Client: Which surface of the target does this binder cover?

Consultant: Mainly an exposed loop rich in glycine and serine, along with acidic residues nearby.

Client: The target is a bacteriophage protein from Pseudomonas: MANPAPTLNVPTSGSPLLAEVNISALDGPLLLTIPDAARLPPEGRVYAILGDPEDPELTGDEIPVGRYVAPPPPAEPDEGDYQQDKNLKVEISRAQLQKFAGRTVELRYQGMGESGLSHDSDPILLKIE

The starting design is a 63-residue minibinder: QSLEEILRRFERLVRRNPAEEGRSPEEFALLLRVYMLRRSGVPKDSPEFKEANREARRIILER

Predicted structure:
Amino acid sequence: MANPAPTLNVPTSGSPLLAEVNISALDGPLLLTIPDAARLPPEGRVYAILGDPEDPELTGDEIPVGRYVAPPPPAEPDEGDYQQDKNLKVEISRAQLQKFAGRTVELRYQGMGESGLSHDSDPILLKIE
Amino acid sequence: QSLEEILRRFERLVRRNPAEEGRSPEEFALLLRVYMLRRSGVPKDSPEFKEANREARRIILER
Repeated sequence: MANPAPTLNVPTSGSPLLAEVNISALDGPLLLTIPDAARLPPEGRVYAILGDPEDPELTGDEIPVGRYVAPPPPAEPDEGDYQQDKNLKVEISRAQLQKFAGRTVELRYQGMGESGLSHDSDPILLKIE
Repeated sequence: QSLEEILRRFERLVRRNPAEEGRSPEEFALLLRVYMLRRSGVPKDSPEFKEANREARRIILER
């Protein structure tokens, strides 16, 4: 079961999903918002990727997928577990995008936890100018 | 670390993320193989790790 595609801070449309980014017009990084319906390893980290999800050409900066949540009493604090955070956002910097200028590549978010199994989203075709 | 301890930790990880839970002995073995490579420090960009991850993803996550 694939995770839903991210939403972006630039327009996305079509089937398949396509987004155009003009690097000079972008105010800050390309921002991916991860839908709350995504299921990622909650103890792991999530990041943007460009290219083949099995061998990405770019891996963006990582953020934690979730945080440790202690159980309510009478359970001991160390009996909790990780829970995935909502409204997760990951970025690709303008400098990183510049390396792909003139190309159309697949954009996804990907998560990986302690197991090492990678989980990624449906792609958006990203046309980088 | 004993095999029993390794398997207990692996079981906790699978329960934490139901998408990684194997539904058959073969699926369980595939995910465990990825986990063992990870624990052994095999780099994620190595051919061994990428192949194991690809196979597990195809069978466990994409069915």

Consultant: All the structures and outcomes here are computed, with no experimental check.

Client: Binder V34, in helix 2, rests against target G116. With V34H, would predicted binding suffer?

Consultant: Yes, it would, and no reliable bound arrangement emerges. A larger, polar ring may fit poorly so close to the target's backbone.

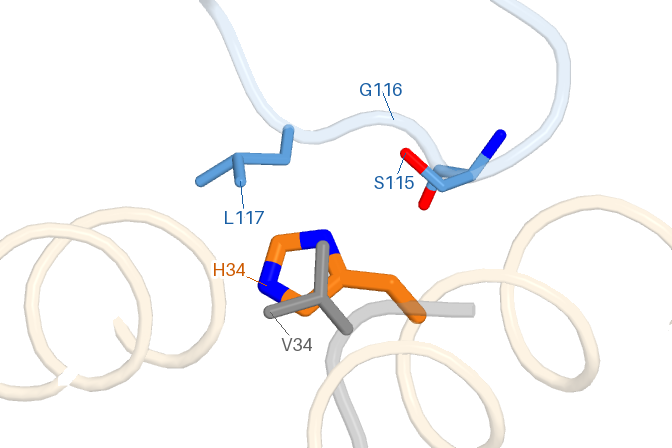
V34H beside target S115, G116 and L117, with the old side chain gray, the new one orange and target residues blue. These views use one predicted model apiece and draw its polar contacts as dashes; a bond that most other predictions lack is treated as absent in the text.

Client: Binder M36, also in helix 2, has no consistent target contact. Does M36E reduce the hold?

Consultant: Yes, the predicted hold is reduced, and the binder's placement becomes uncertain. Target contacts don't explain this.

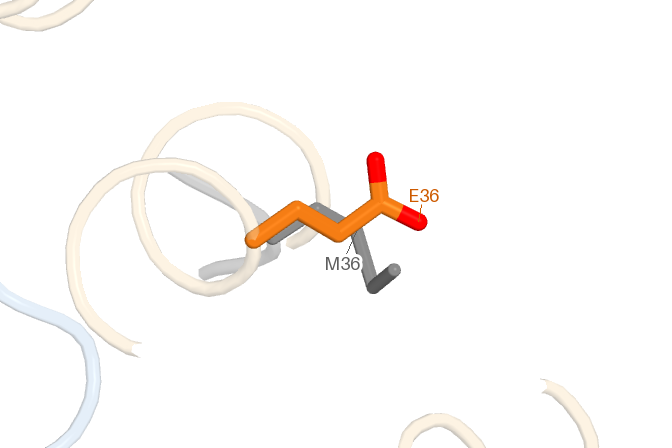
M36E, with no target residue close enough to draw.

Client: Binder L13, in helix 1, lies against target E114. Does L13V hurt or help?

Consultant: It helps predicted binding greatly, and this design becomes the running best. Valine touches both E114 and S115, while binder F49 gains contact with target M112 and binder R57 a hydrogen bond to target S118. The shorter side chain may let the target loop settle closer.

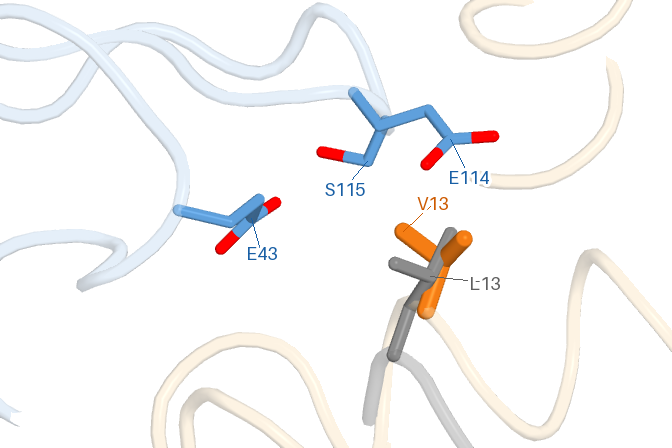
L13V beside target E43, E114 and S115.

Client: Binder Y35, in helix 2, touches target E114 and shares a backbone hydrogen bond with S115. Could Y35W boost binding?

Consultant: No, it is predicted to reduce binding. Tryptophan keeps the backbone bond but leans on S115 instead of E114, and binder F49 leaves target M112. The bigger ring may disturb the fit.

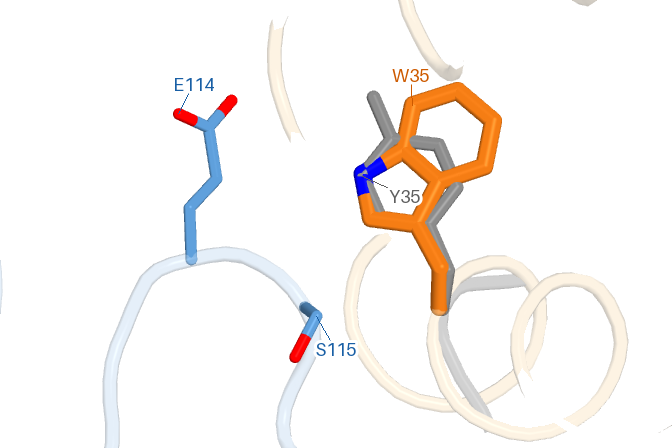
Y35W beside target E114 and S115.

Client: Binder K50, in helix 3, forms a salt bridge with target D55. How does K50H affect recognition?

Consultant: Predicted recognition suffers badly. Histidine still touches D55, but the bridge disappears, probably because histidine is shorter and mostly uncharged.

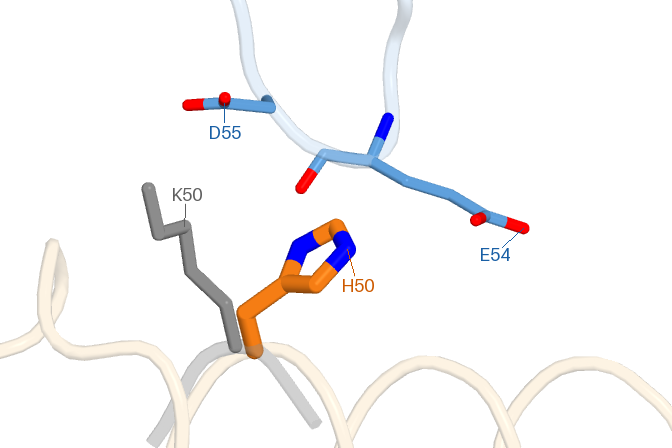
K50H beside target E54 and D55.

Client: Binder E20, in a loop, hydrogen-bonds to target S115 and H119 and touches L117. What does E20L do to the interaction?

Consultant: It loosens the modelled interaction. Leucine retains only contact with H119, suggesting that this polar spot prefers a carboxylate to a hydrocarbon.

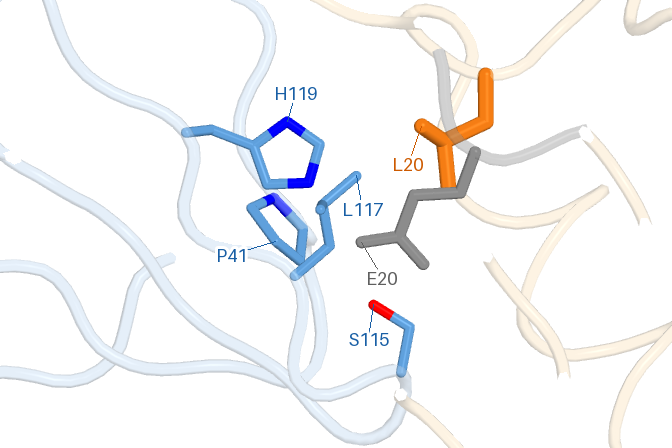
E20L beside target P41, S115, L117 and H119.

Client: Binder R57, in helix 3, touches target L117, hydrogen-bonds to S118 and forms a salt bridge with D120. Would binding suffer with R57T?

Consultant: Yes, severely, in the prediction, and the binder finds no dependable position. Threonine presumably lacks the reach and charge to link those residues.

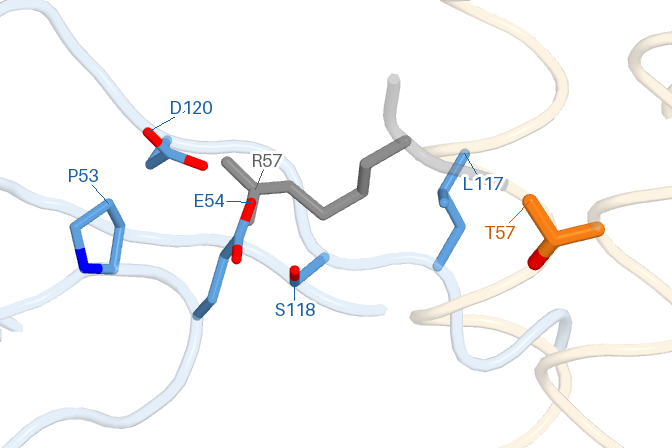
R57T laid onto the earlier design's pose, near target L117, S118 and D120.

Client: Binder G22, in a loop, makes no lasting target contact. Does G22T weaken the hold?

Consultant: No, the predicted hold becomes firmer, so G22T joins L13V in the running best. Threonine makes no lasting contact either, so the interface offers no explanation. It may restrain the binder's loop.

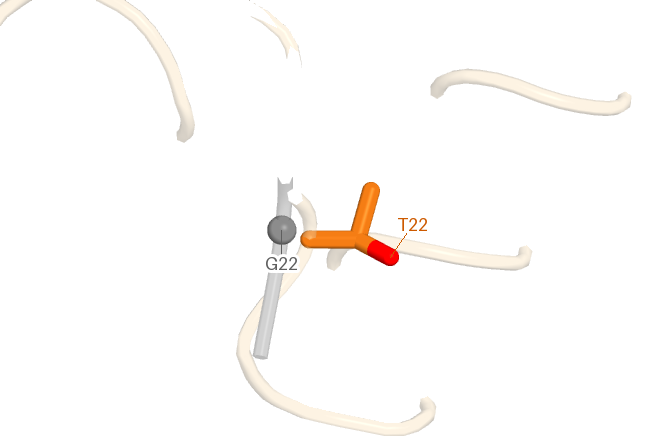
G22T, with no target residue close enough to draw.

Client: Binder R54, in helix 3, lies against target E54 and forms a salt bridge with it. Does R54G hurt or help?

Consultant: It hurts predicted binding greatly, leaving no trustworthy placement. Glycine removes the side chain that meets E54 and may also destabilize the helix.

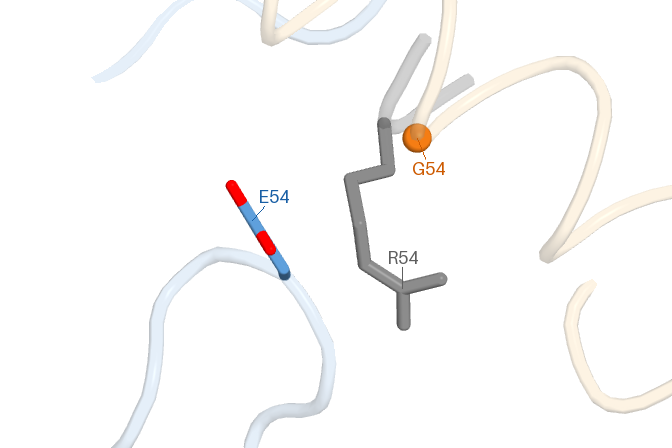
R54G laid onto the earlier design's pose, near target E54.

Client: Binder N17, in a loop, just grazes target L40, P41 and H119. Could N17I strengthen binding?

Consultant: No, predicted binding falls sharply. Isoleucine settles against target S115 and L117, while binder E20 loses its hydrogen bonds to S115 and H119. The replacement appears to crowd out a useful neighbor.

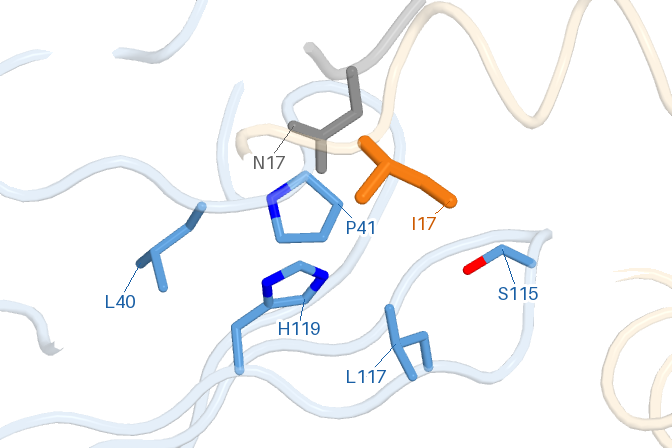
N17I beside target L40, P41, S115, L117 and H119.

Client: Back at binder R54, paired with target E54, what does R54M mean for recognition?

Consultant: Predicted recognition looks essentially the same, and the running best keeps arginine. Methionine lies against E54 without a salt bridge, suggesting that a long side chain matters more here than positive charge.

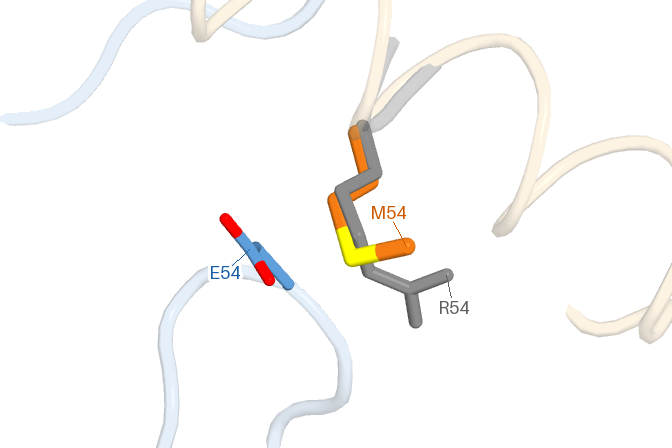
R54M beside target E54.

Client: What does E20S do, given binder E20's hydrogen bonds to target S115 and H119?

Consultant: It loosens the predicted interaction. Serine only brushes target L117 and H119, and seems too short to stand in for glutamate.

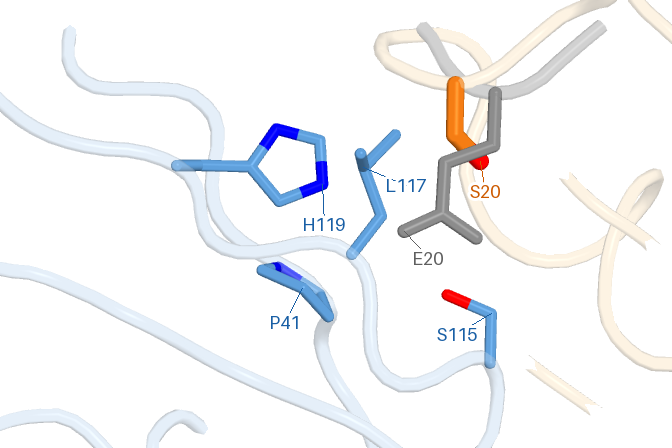
E20S beside target P41, S115, L117 and H119.

Client: If R54D replaced the binder arginine facing target E54, would binding suffer?

Consultant: Yes, predicted binding suffers greatly, with no convincing bound arrangement. Aspartate is probably too short to lie against E54 as arginine and methionine do, and their like charges may repel.

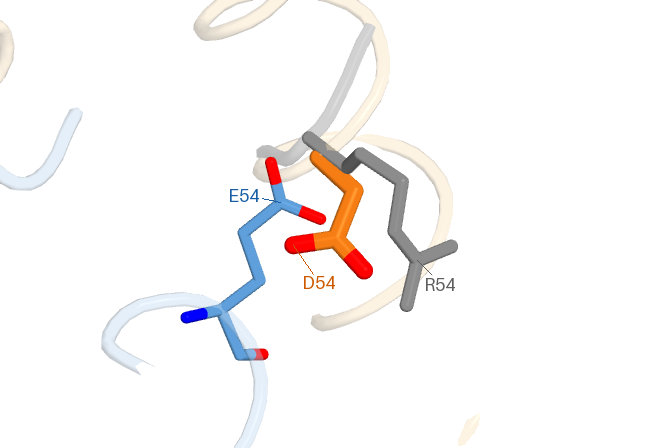
R54D laid onto the earlier design's pose, near target E54.

Client: Binder A56, in helix 3, scarcely reaches target L117. Does A56M reduce the hold?

Consultant: Yes, the computed hold is reduced. Methionine makes fuller contact with L117, but binder R16 loses a salt bridge with target E114. The added bulk may shift how the binder sits.

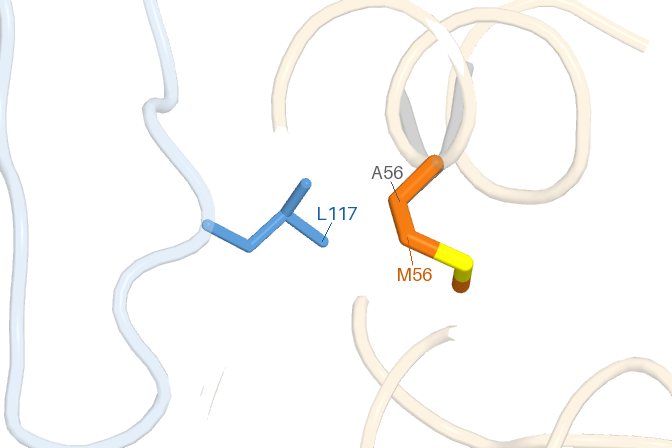
A56M beside target L117.

Client: Does E20Y hurt or help, where the binder's glutamate meets target S115, L117 and H119?

Consultant: It hurts predicted binding greatly. Tyrosine still hydrogen-bonds to S115 and H119 and touches L117, so the contacts don't explain the drop. Glutamate's charge or slimmer shape may matter beyond hydrogen bonding.

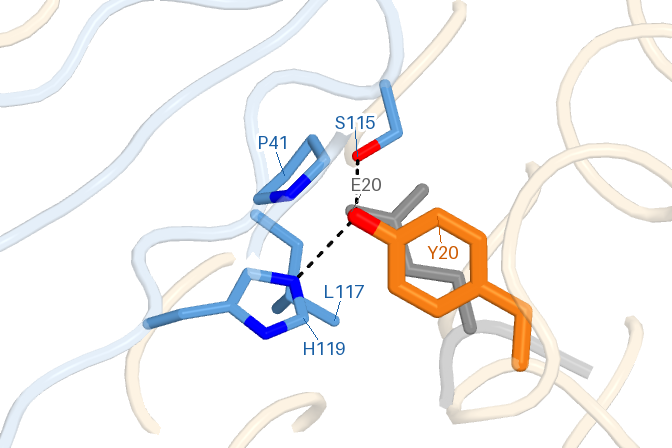
E20Y beside target P41, S115, L117 and H119.

Client: Binder F10, in helix 1, has no persistent target contact. Could F10L boost binding?

Consultant: Yes, it is expected to, and F10L enters the running best. Leucine only skims target S115, but binder R16 gains contact with target P42, binder R38 with S115, and binder R58 forms a salt bridge with target E54. Binder N53 loses contact with target L117. A smaller side chain may let the helices adjust.

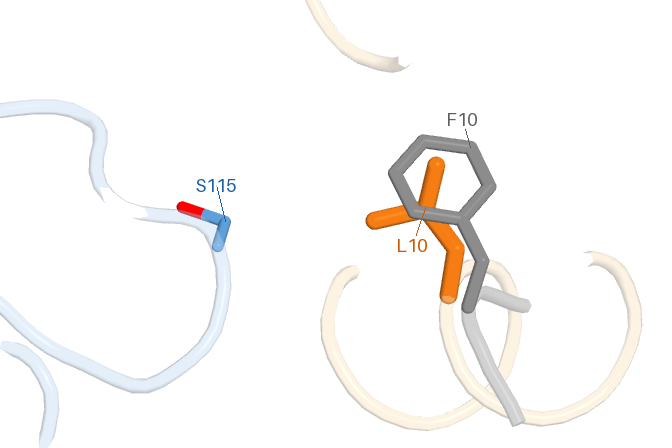
F10L beside target S115.

Client: With F10L in place, binder E20 still hydrogen-bonds to target S115 and H119. How does E20S affect recognition now?

Consultant: Predicted recognition suffers again. Serine hardly reaches target L117 and H119, and binder R38 loses contact with S115. The preference for glutamate seems to persist.

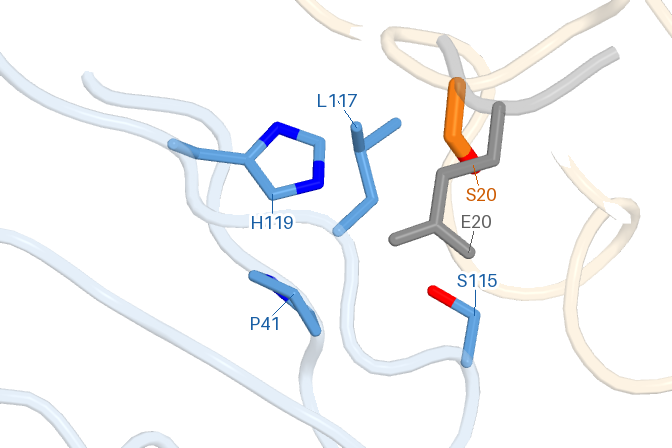
E20S beside target P41, S115, L117 and H119.

Client: Binder N17 now touches target P41 and hydrogen-bonds to E43. What does N17H do to the interaction?

Consultant: Nothing notable; the modelled interaction holds, and the running best keeps asparagine. Histidine touches target R39, L40 and P41 and hydrogen-bonds to H119 instead of E43, apparently an even trade.

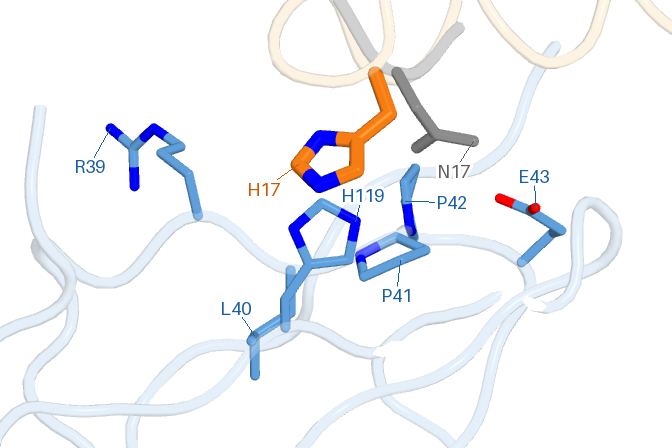
N17H beside target R39, L40, P41, E43 and H119.

Client: Which design is best overall?

Consultant: The one carrying F10L, L13V and G22T, predicted to bind far better than the start: QSLEEILRRLERVVRRNPAEETRSPEEFALLLRVYMLRRSGVPKDSPEFKEANREARRIILER

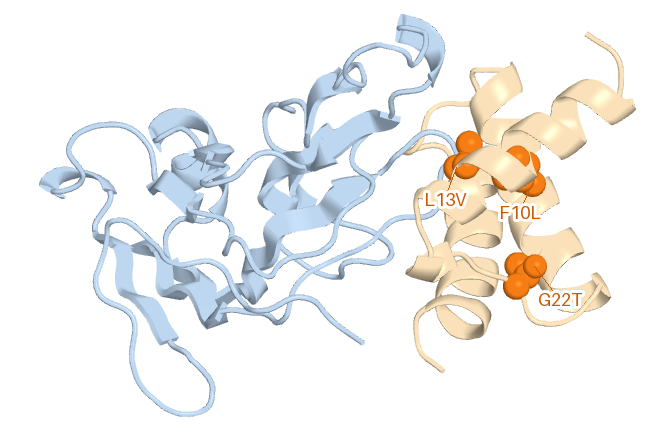
The whole final complex, with the target pale blue, the binder pale orange and the side chains changed by F10L, L13V and G22T as orange spheres.

Client: So what does this target want from a binder?

Consultant: The predictions favor a close fit around the target loop from G113 to D120. On the binder, that means compact V13 and V34, tyrosine at 35, small A56, and hydrogen bonds from E20 and N53. Position 17 accepts polar asparagine or histidine.

For the surrounding acids, they favor long, positive side chains: binder K50 for target D55 and binder R57 for target D120. Binder R9 and R16 pair with target E114 and D81, though no replacement tests them. Binder position 54 suits a long side chain, either arginine or methionine. Leucine at 10 and threonine at 22 seem to help indirectly.

The predictions argue against extra bulk at binder positions 34, 35 and 56, isoleucine at 17, glutamate at 36, glycine or aspartate at 54, and giving up E20, K50 or R57.